# DUF4440 domain-containing protein (Mycolicibacterium): antibody Fv design notes

Target, DUF4440 domain-containing protein from Mycolicibacterium: MADELFDVLIALEHRGWQSLCDGTGGDFCRDVLAEDVLLELGDGVIMDRVALTQTLGATQARMPPWTGYQIAGAHLLSVGAKAAAVEYIGTGYPGGGDPAFVATVCSVYRRTGRDWKLVLCRHTG

Starting Fv, heavy chain (HC) then light chain (LC), each numbered sequentially: VH: EVQLQQSGAELVRPGALVKLSCKASGFTITFRQMHWVKQRPEQGLEWIGWINLYFGSIIYDPRFRGKASITADTSSNTAYLQLSSLTSEDAAVYYCATNSPDRPNGLAYWGQGTTLTVSA VL: DIQMTQSPSSLFASLGGKVTITCKASQDISKYLAWFQHKPGKGPRLLIHYASTLQPGIPSRFSGSGSGRDYSFSISNLEPEDIATYYCLQYLPLNTFGGGTKLEIK

In silico complex, binder last:
């Protein structure tokens, strides 16, 4: 049961990272983010759903930031029947000789009906 | 402290191409909207567009499509504005700007501006 | 495409007085409007965001109000350093500056 939930949530995390490699971030945000989501990115940047819609909704060109990624050391924290978190070390590879981006990622999901939605994601490090 | 340091003044010929730079310090440009703004004395401020590297989004005002190209480089923490097929209408001061970290599209931080002169 | 109409294009005022500048949007912009001060040789300075929220470090004699399509910006107790050009900016989903208001003080 915990292993099955871990597999579901880590698959969503992989999908999120992959969307930054192939330019499908808008689809990920539409499908996986809760309406009340907060993304806390590096350097204290906070984005809510309005900011994400602005950033992704009118894009005229796509320049995916990563050519690849890694997720390492992931584990599940069960919060309740409808809430869980995963924490891991995420790495984004920009390519072109640029240094890798490394962060500790904590992602909190809430179940809504049959779907798990991301409600909070924090990058530190 | 957040700072945006722009490249020096440019004197260019009509029909040429120029690339202006905006180096950030005190923050990582990857997560910010990095904006470019044109200022001509009689025309006021005109928003050109922005780039967000984390989402790979590049957005232009329709008036600058085909004229402006916005790029950025995470390794040098620098945003760029390229202007092509220069005419006298492109002579202006160009600013880079960025938002506050807790607010989208608040242009709270500005570079000092780069003066572009286009002369025959 | 959102159009921003800023009025007036120029103002003269007395020290210690009050001025009011308006911006009208072509459609509802839900308070996503900022006010800037711009002086020659310097980058623009953000004064107010979200129609009425004063930026840290900006004197309280600057104020903004409005909703929907109609927005106002006021400076009270005018000081010599307030000589500048002022702009509104609509900033969601795209960005549009108003035409600017040049303030001169006599």
């Amino acid at each position: 049961m915990a292993d099955e939930l871990f597999d579901v949530l880590i698959a969503l995390e992989h999908r999120g990272w992959q969307s930054l490699c192939d330019g499908t971030g808008g689809d990920f945000c539409r499908d996986v983010l809760a309406e009340d989501v907060l993304l806390e990115l590096g350097d204290g940047v906070i984005m809510d759903r309005v900011a994400l819609t602005q950033t992704l909704g009118a894009t005229q060109a796509r320049m995916p930031p990563w050519t690849g990624y890694q997720i390492a050391g992931a584990h599940l924290l069960s919060v309740g029947a409808k809430a869980a978190a995963v924490e891991y070390i995420g790495t984004g590879y920009p390519g072109g000789g640029d240094p890798a981006f490394v962060a500790t990622v904590c992602s909190v999901y809430r179940r809504t009906g049959r779907d798990w939605k991301l409600v909070l994601c924090r990058h530190t490090g | 402290e957040v700072q945006l340091q722009q490249s020096g003044a440019e004197l260019v010929r009509p029909g040429a191409l120029v690339k202006l730079s905006c180096k950030a310090s005190g923050f990582t440009i990857t997560f910010r909207q990095m904006h470019w703004v044109k200022q001509r004395p009689e025309q006021g401020l005109e928003w050109i567009g922005w780039i967000n590297l984390y989402f790979g989004s590049i957005i232009y005002d329709p008036r600058f499509r085909g004229k402006a190209s916005i790029t950025a480089d995470t390794s040098s923490n620098t945003a760029y504005l390229q202007l092509s097929s220069l005419t006298s209408e492109d002579a202006a001061v160009y600013y880079c700007a960025t938002n506050s970290p807790d607010r989208p599209n608040g242009l709270a931080y500005w570079g000092q501006g780069t003066t572009l002169t286009v002369s025959a | 495409d959102i159009q921003m109409t800023q009025s007036p294009s120029s103002l003269f005022a007395s020290l210690g007085g009050k001025v009011t500048i308006t911006c009208k949007a072509s459609q509802d912009i839900s308070k996503y409007l900022a006010w800037f001060q711009h002086k020659p040789g310097k980058g623009p300075r953000l004064l107010i965001h979200y129609a009425s929220t004063l930026q840290p470090g900006i004197p309280s004699r600057f104020s903004g109000s409005g909703s929907g399509r109609d927005y106002s910006f006021s400076i009270s107790n005018l000081e010599p350093e307030d000589i500048a050009t002022y702009y509104c900016l609509q900033y969601l989903p795209l960005n549009t500056f108003g035409g600017g208001t040049k303030l001169e003080i006599k």

Every structure here is modelled, and each effect on binding is a computed judgement drawn from how a structure prediction model scored the interface, not a measurement.

## HC Ile51 to Thr, HC Phe55 to Tyr, LC Tyr91 to Pro

The first design made three changes: HC Ile51 to Thr and HC Phe55 to Tyr, both in CDR-H2, and LC Tyr91 to Pro in CDR-L3. It was a poorer predicted binder than the starting Fv, which stayed the running best. In the start, HC Phe55 lay against target Met47, Leu52, Thr55 and Leu56, HC Ile51 touched target Met63, and the backbone of LC Tyr91 hydrogen-bonded to target Gln54. The new side chains were not placed reliably, so their contacts can't be read. One possible reason is that Tyr brought a polar hydroxyl to a largely greasy site, but the three changes can't be separated.

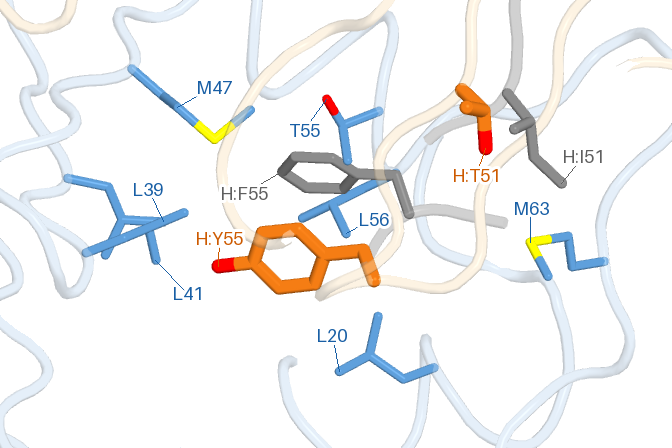
HC Phe55 to Tyr and HC Ile51 to Thr, with the old side chains in gray, the new ones in orange and target residues including Met47, Leu56 and Met63 in blue. These views use one predicted model apiece and draw its polar contacts as dashes; only those that persist from model to model count as bonds in the text.

## HC Leu53 to Pro, HC Asn105 to Arg

This design paired HC Leu53 to Pro in CDR-H2 with HC Asn105 to Arg in CDR-H3. The pair was predicted to be tolerated, scoring about level with the running best, and was not carried forward. HC Asn105 had made no lasting contact, whereas Arg105 formed a salt bridge with target Asp48 and lay against target Val50. Leu53 had only grazed target Met63 and Pro65, and Pro53 lost even that. The backbone pairing between HC Gly56 and target Met63 also disappeared. The new salt bridge may have been offset by these losses.

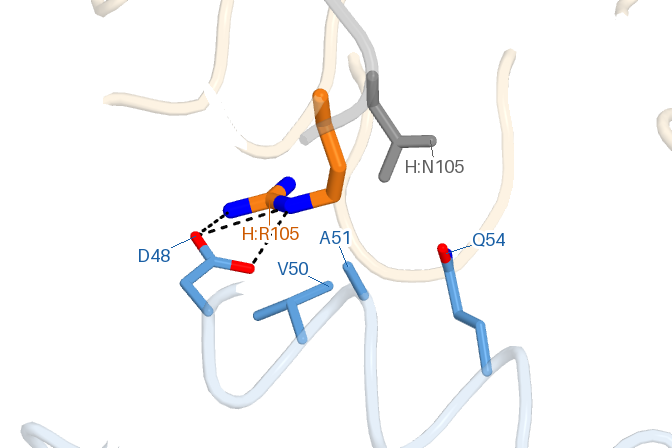
HC Asn105 to Arg beside target Asp48 and Val50, with the old binder laid onto the new pose.

## HC Phe31 to His, LC Tyr32 to Phe, LC Leu94 to Met

Here HC Phe31 in CDR-H1 became His, LC Tyr32 in CDR-L1 became Phe, and LC Leu94 in CDR-L3 became Met. The design scored below the running best, which was kept. HC Phe31 had been the main contact of the three, resting on target Leu41, Gly42, Val45 and Phe101. LC Tyr32 made only slight contact with target Val50, and LC Leu94 made none that lasted. None of the replacements was placed with confidence. His is more polar than Phe, which may suit those hydrophobic neighbours less well, though the light-chain changes could also have contributed.

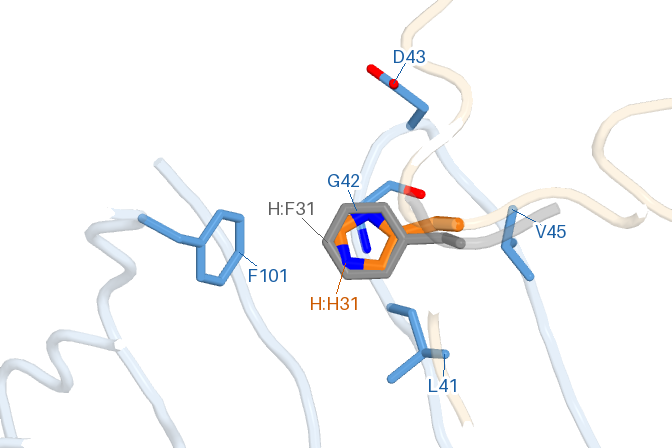
HC Phe31 to His near target Leu41, Val45 and Phe101, with the variant laid onto the earlier design's pose.

## HC Phe55 to Leu, HC Asn105 to Trp

This design changed HC Phe55 to Leu in CDR-H2 and HC Asn105 to Trp in CDR-H3. Together they were predicted to be damaging, and the running best did not change. Phe55 still filled the site formed by target Met47, Leu52, Thr55 and Leu56, while Asn105 had no steady partner. Neither new side chain had a dependable position. Leu is greasy but lacks an aromatic ring, which may matter here; the bulky Trp105 is an equally open explanation.

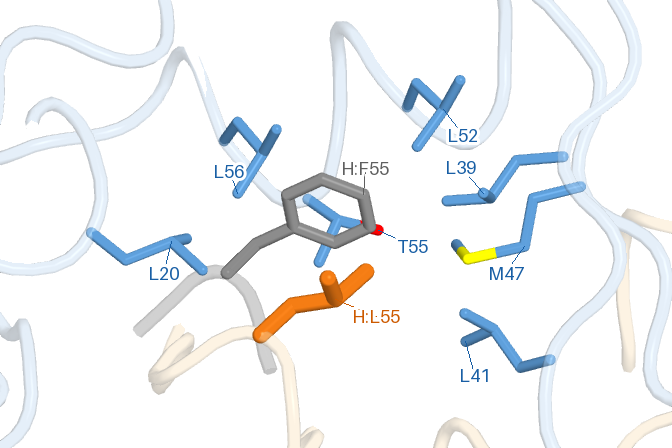
HC Phe55 to Leu among target residues including Met47, Leu52, Thr55 and Leu56.

## HC Asn52 to Glu, HC Leu53 to Arg, HC Asp102 to Ser

Two CDR-H2 changes, HC Asn52 to Glu and HC Leu53 to Arg, were joined by HC Asp102 to Ser in CDR-H3. The result was a poorer predicted binder, so the running best was retained. Asn52 had rested on target Thr55, Leu53 had grazed target Met63 and Pro65, and Asp102 had made light contact with target Gly44. The model gave no reliable placement for any replacement. Glu and Arg may have gained little because the target residues previously touched at positions 52 and 53 carry no charge.

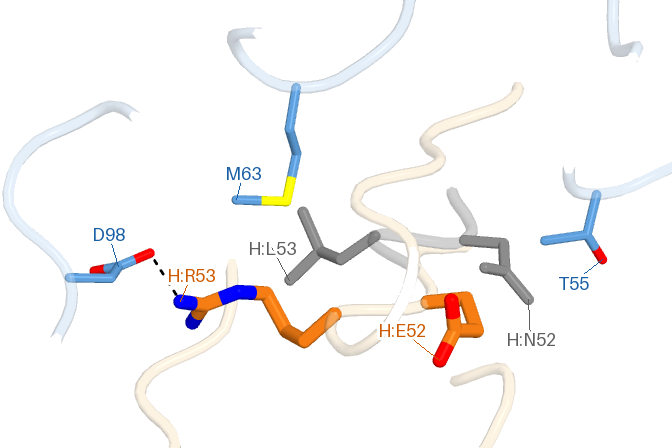
HC Leu53 to Arg and HC Asn52 to Glu, with target Thr55, Met63 and Asp98 shown.

## LC Pro93 to Ser

The only change was LC Pro93 to Ser in CDR-L3. It was predicted to be advantageous, and this design became the running best. Pro93 had made a backbone hydrogen bond to target Gln54, whereas Ser93 made only slight contact with it. The neighbouring LC Leu92 took up a backbone hydrogen bond to the same Gln54. On the heavy chain, Phe55 gained contact with target Leu20 and lost it with Leu52. The gain may reflect this resettling of the loop, since Ser93 itself contributed little direct contact.

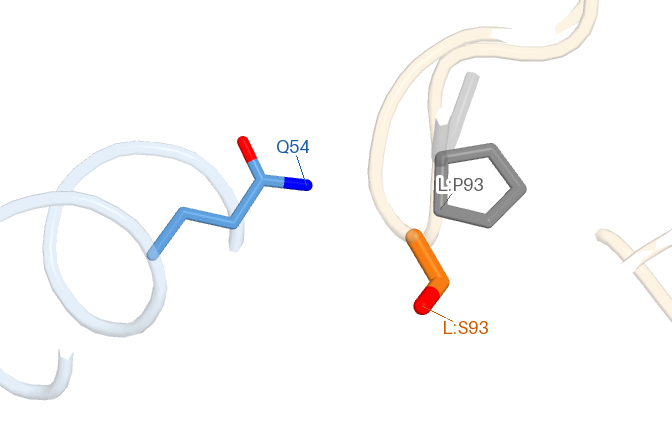
LC Pro93 to Ser beside target Gln54.

## HC Asn52 to Phe, HC Pro101 to Thr, LC Leu92 to Tyr

Building on LC Ser93, this design changed HC Asn52 to Phe in CDR-H2, HC Pro101 to Thr in CDR-H3 and LC Leu92 to Tyr in CDR-L3. It scored above the running best and replaced it, with all three changes carried forward. Asn52 no longer had a steady contact, but Phe52 reached target Leu41, Met47 and Thr55. Thr101 kept the backbone pairing with target Ile46 and also touched Val45. Tyr92 kept its predecessor's contact with target Val50 and backbone hydrogen bond to Gln54. HC Thr28 lost its hydrogen bond to target Asp43. Phe52's new hydrophobic contacts are a plausible source of the gain, but no variant isolates them.

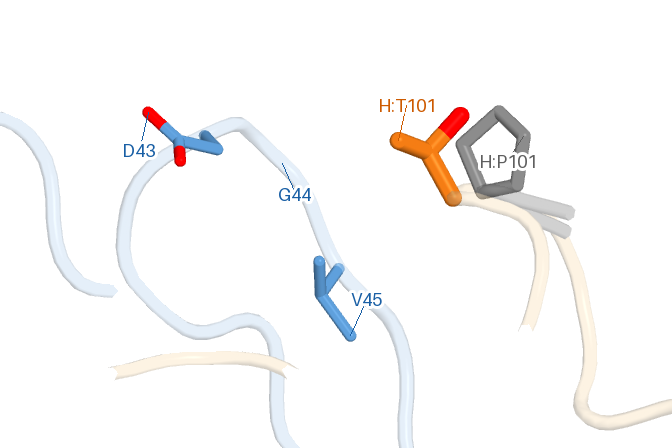
HC Pro101 to Thr near target Asp43, Gly44 and Val45.

## LC Tyr32 to Leu

This design made a single change, LC Tyr32 to Leu in CDR-L1. It was a poorer predicted binder, leaving the running best in place. By this stage Tyr32 hydrogen-bonded to target Asp48 and lay against both Asp48 and Val50. Leu32 kept only slight contact with Val50. New hydrogen bonds from HC Thr28 to target Asp43 and from HC Gln33 to target Thr55 did not make up the difference. The likely reason is that Leu cannot supply the hydrogen bond that Tyr made.

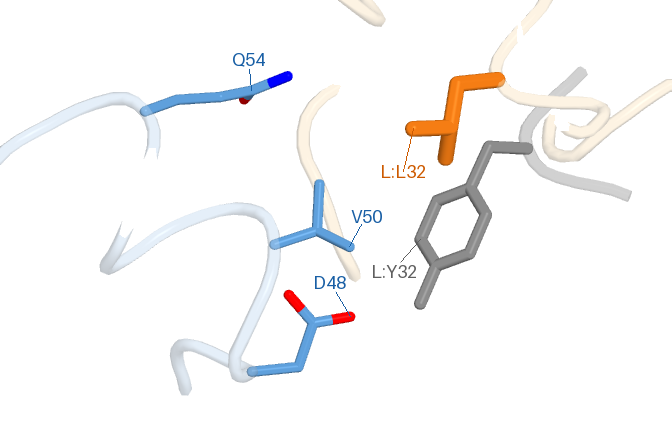
LC Tyr32 to Leu near target Asp48, Val50 and Gln54.

## HC Phe55 to Val, LC Tyr32 to Gln

HC Phe55 in CDR-H2 was changed to Val, and LC Tyr32 in CDR-L1 to Gln. The design scored far below the running best, which stood. Phe55 now touched target Leu20, Leu39, Leu41, Met47, Leu52, Thr55 and Leu56, while Tyr32 held its contacts with Asp48 and Val50. The replacements could not be placed with confidence. Val is much smaller than Phe and may leave that broad site underfilled, though the loss of Tyr32 probably mattered too.

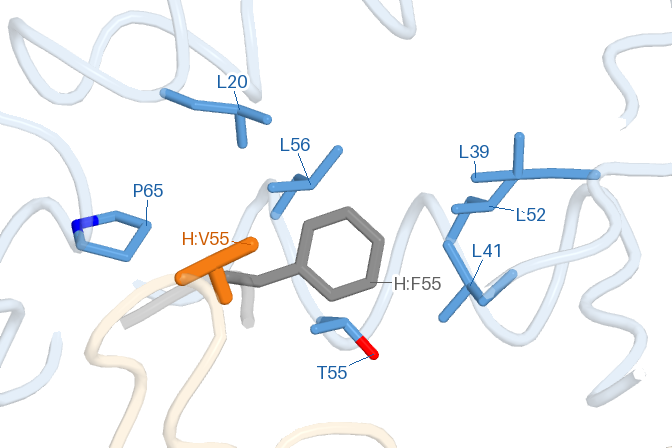
HC Phe55 to Val among target residues including Leu20, Leu39, Leu41 and Leu56, with the variant laid onto the earlier design's pose.

## HC Ser57 to Ala, HC Pro104 to Asp

This design combined HC Ser57 to Ala in CDR-H2 with HC Pro104 to Asp in CDR-H3. The pair was predicted to be advantageous, and both changes passed into the new running best. Ser57 had hydrogen-bonded through its side chain to the backbone of target Thr55; Ala57 gave that up but touched Thr55 and Ala58. Pro104 had contacted target Ile46, Met47, Asp48 and Ala51, whereas Asp104 sat close to the like-charged Asp48. Elsewhere, HC Arg32 formed a salt bridge with target Asp43, and HC Gly56 paired through its backbone with target Gln60. The direct contacts do not explain the gain, although the Arg32 salt bridge may have helped.

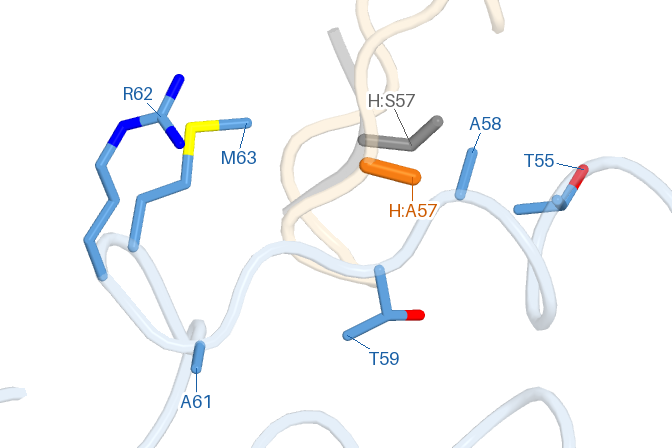
HC Ser57 to Ala, with target residues including Thr55, Ala58 and Met63.

## HC Arg32 to Lys, HC Gly56 to His, HC Asn99 to Pro

Three heavy-chain changes were made: Arg32 to Lys in CDR-H1, Gly56 to His in CDR-H2 and Asn99 to Pro in CDR-H3. The design was predicted to be badly damaged, and the running best was kept. Lys32 still touched target Val45 but lost the salt bridge with Asp43. His56 gained contacts with target Met63, Trp66 and Pro94, plus hydrogen bonds to Trp66 and the backbone of Pro64. However, the backbone pairings of HC Gly56 with target Gln60 and of HC Ile58 with target Ala58 were lost. Those losses may have outweighed the added contacts, but the trial doesn't say which change was responsible.

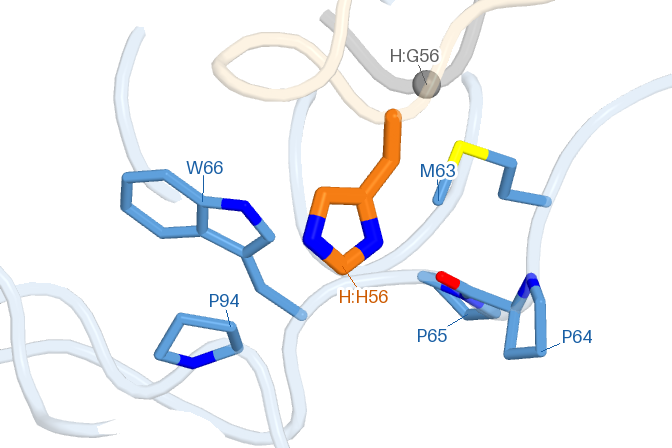
HC Gly56 to His near target Met63, Pro64, Trp66 and Pro94.

## HC Gly56 to Glu

Only HC Gly56 in CDR-H2 was changed, to Glu. This design scored far below the running best, which remained. Glu56 touched target Met63, Trp66 and Pro94 but lay close to the like-charged Asp98. The backbone pairing with Gln60 was lost, as were that of HC Ile58 with target Ala58 and the contacts of HC Ala57. A side chain at position 56 may disturb the close backbone approach that Gly allows, with charge repulsion adding to the cost.

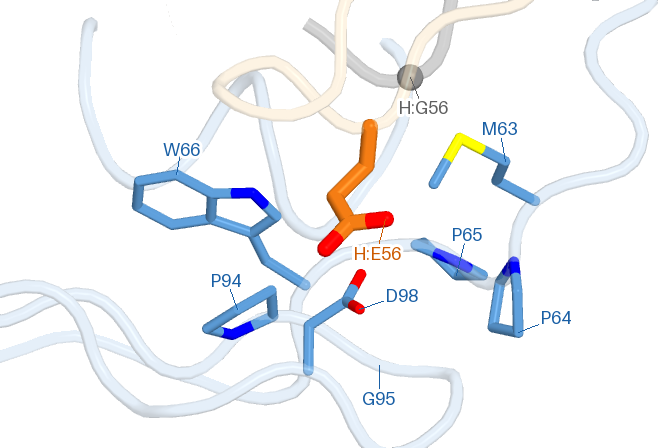
HC Gly56 to Glu, with target residues including Met63, Trp66, Pro94 and Asp98.

## HC Ile58 to Asn, LC Tyr32 to Asp, LC Tyr91 to Asn

This design changed HC Ile58 to Asn in CDR-H2, LC Tyr32 to Asp in CDR-L1 and LC Tyr91 to Asn in CDR-L3. It was a far poorer predicted binder than the running best, which was retained. Ile58 had paired through its backbone with target Ala58 and touched Gln60 and Met63. Tyr32 had contacted Asp48 and Val50, and Tyr91 had made only light contact with Val50 and Gln54. No replacement was placed reliably. An Asp at LC position 32 could repel target Asp48, but the three effects remain mixed.

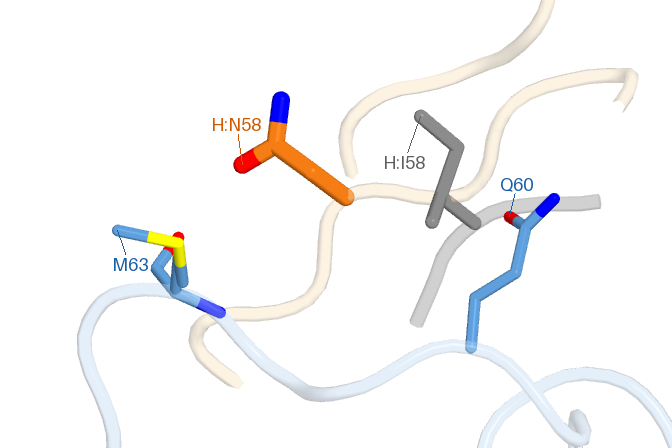
HC Ile58 to Asn beside target Gln60 and Met63.

## HC Thr101 to Phe

HC Thr101 in CDR-H3 was changed to Phe, with nothing else altered. The change was predicted to be damaging, so Thr101 stayed. Thr101 had touched target Gly44 and Val45 and paired through its backbone with Ile46; Phe101 touched only target Asp43. The salt bridge from HC Arg32 to that same Asp43 was lost, as was HC Ile51's contact with target Met63. The larger ring probably did not fit where Thr had allowed close backbone pairing.

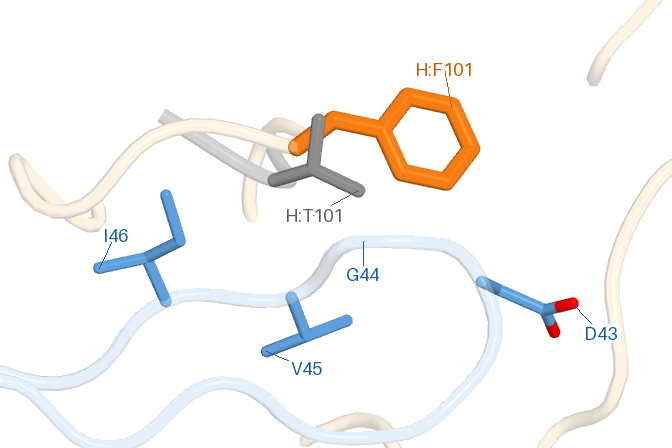
HC Thr101 to Phe near target Asp43, Gly44, Val45 and Ile46.

## HC Ile58 to Tyr, HC Arg103 to Ile

The changes here were HC Ile58 to Tyr in CDR-H2 and HC Arg103 to Ile in CDR-H3. The design scored below the running best, which was left as it was. Tyr58 lost the backbone pairing with target Ala58 and the contacts with Gln60 and Met63, keeping only slight contact with Ala58 and Arg62. Ile103 still touched target Leu38 and Ile46, as Arg103 had. The Arg32 salt bridge and the Gly56 backbone pairing were also lost. Tyr's bulk may suit position 58 poorly, although Ile103 can't be ruled out as a contributor.

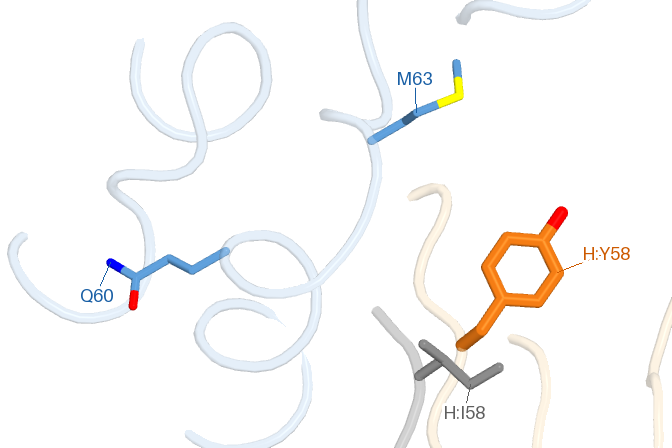
HC Ile58 to Tyr beside target Gln60 and Met63.

## HC Ile58 to Leu, LC Leu94 to Val

This design joined HC Ile58 to Leu in CDR-H2 with LC Leu94 to Val in CDR-L3. Both were predicted to be tolerated together, with a score about equal to the running best, but neither was carried forward. Leu58 made only slight contact with target Ala58 and Gln60 and lost the backbone pairing. Val94 likewise lost the backbone hydrogen bond that Leu94 had made to Gln54. HC Arg32 lost its salt bridge, while HC Phe31 and Phe55 regained contacts with target Gly42 and Leu41. These gains may have balanced the losses.

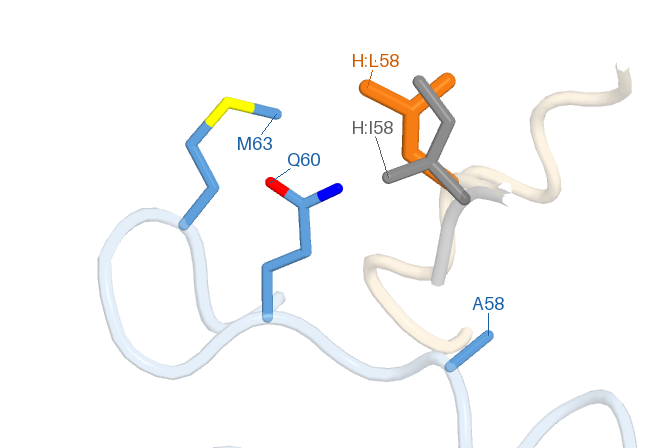
HC Ile58 to Leu near target Ala58, Gln60 and Met63.

## Overall best design

The overall best was the design that introduced HC Ala57 and HC Asp104, on top of HC Phe52, HC Thr101, LC Tyr92 and LC Ser93. It was predicted to be a far better binder than the start, with moderate confidence in its modelled interface. Whether it really binds is unknown.

Overall best Fv, heavy chain then light chain: VH: EVQLQQSGAELVRPGALVKLSCKASGFTITFRQMHWVKQRPEQGLEWIGWIFLYFGAIIYDPRFRGKASITADTSSNTAYLQLSSLTSEDAAVYYCATNSTDRDNGLAYWGQGTTLTVSA VL: DIQMTQSPSSLFASLGGKVTITCKASQDISKYLAWFQHKPGKGPRLLIHYASTLQPGIPSRFSGSGSGRDYSFSISNLEPEDIATYYCLQYYSLNTFGGGTKLEIK

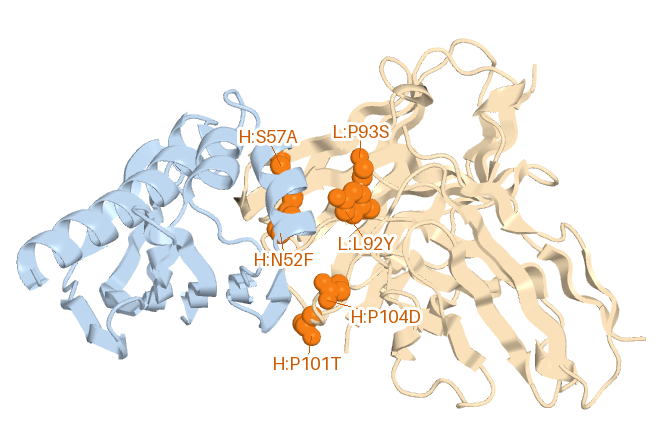
The whole final complex, with the target in pale blue, the binder in pale orange and the side chains that differ from the start as orange spheres.

## What this target wants from a binder

The predictions favor a heavy-chain-led interface with a hydrophobic, aromatic core. HC Phe55 sits at its centre, against target Leu20, Leu39, Met47, Thr55 and Leu56. Designs with Tyr, Leu or Val there all scored lower, though each carried other changes. Phe also looks well suited to HC positions 31 and 52, with the same caution.

The backbone-paired stretch of CDR-H2 appears to need small or aliphatic residues. Gly at HC position 56 is the clearest case, since Glu alone was heavily penalized. Ala at 57 came in with a winning pair. At 58, Ile is favored and Leu looks tolerable, while the designs with Asn or Tyr fared worse. In CDR-H3, Thr at 101 is preferred to Phe, which did harm as a lone change.

On the light chain, Tyr32 offers both a ring and a hydrogen bond to target Asp48. Leu alone was predicted to be worse, and designs with Phe, Gln or Asp also lost ground in combination. Ser at 93 helped by itself, and Tyr at 92 arrived as part of a successful group.

Target Asp43 and Asp48 make positive charge nearby reasonable: HC Arg32 reached Asp43, and Arg at HC position 105 reached Asp48 without a net gain. The predictions advise against side chains at HC position 56, bulk at HC 101, and polar or undersized replacements for HC Phe55. Acidic residues near the target's own acids are a risk, but not a firm rule, because HC Asp104 belongs to the best design.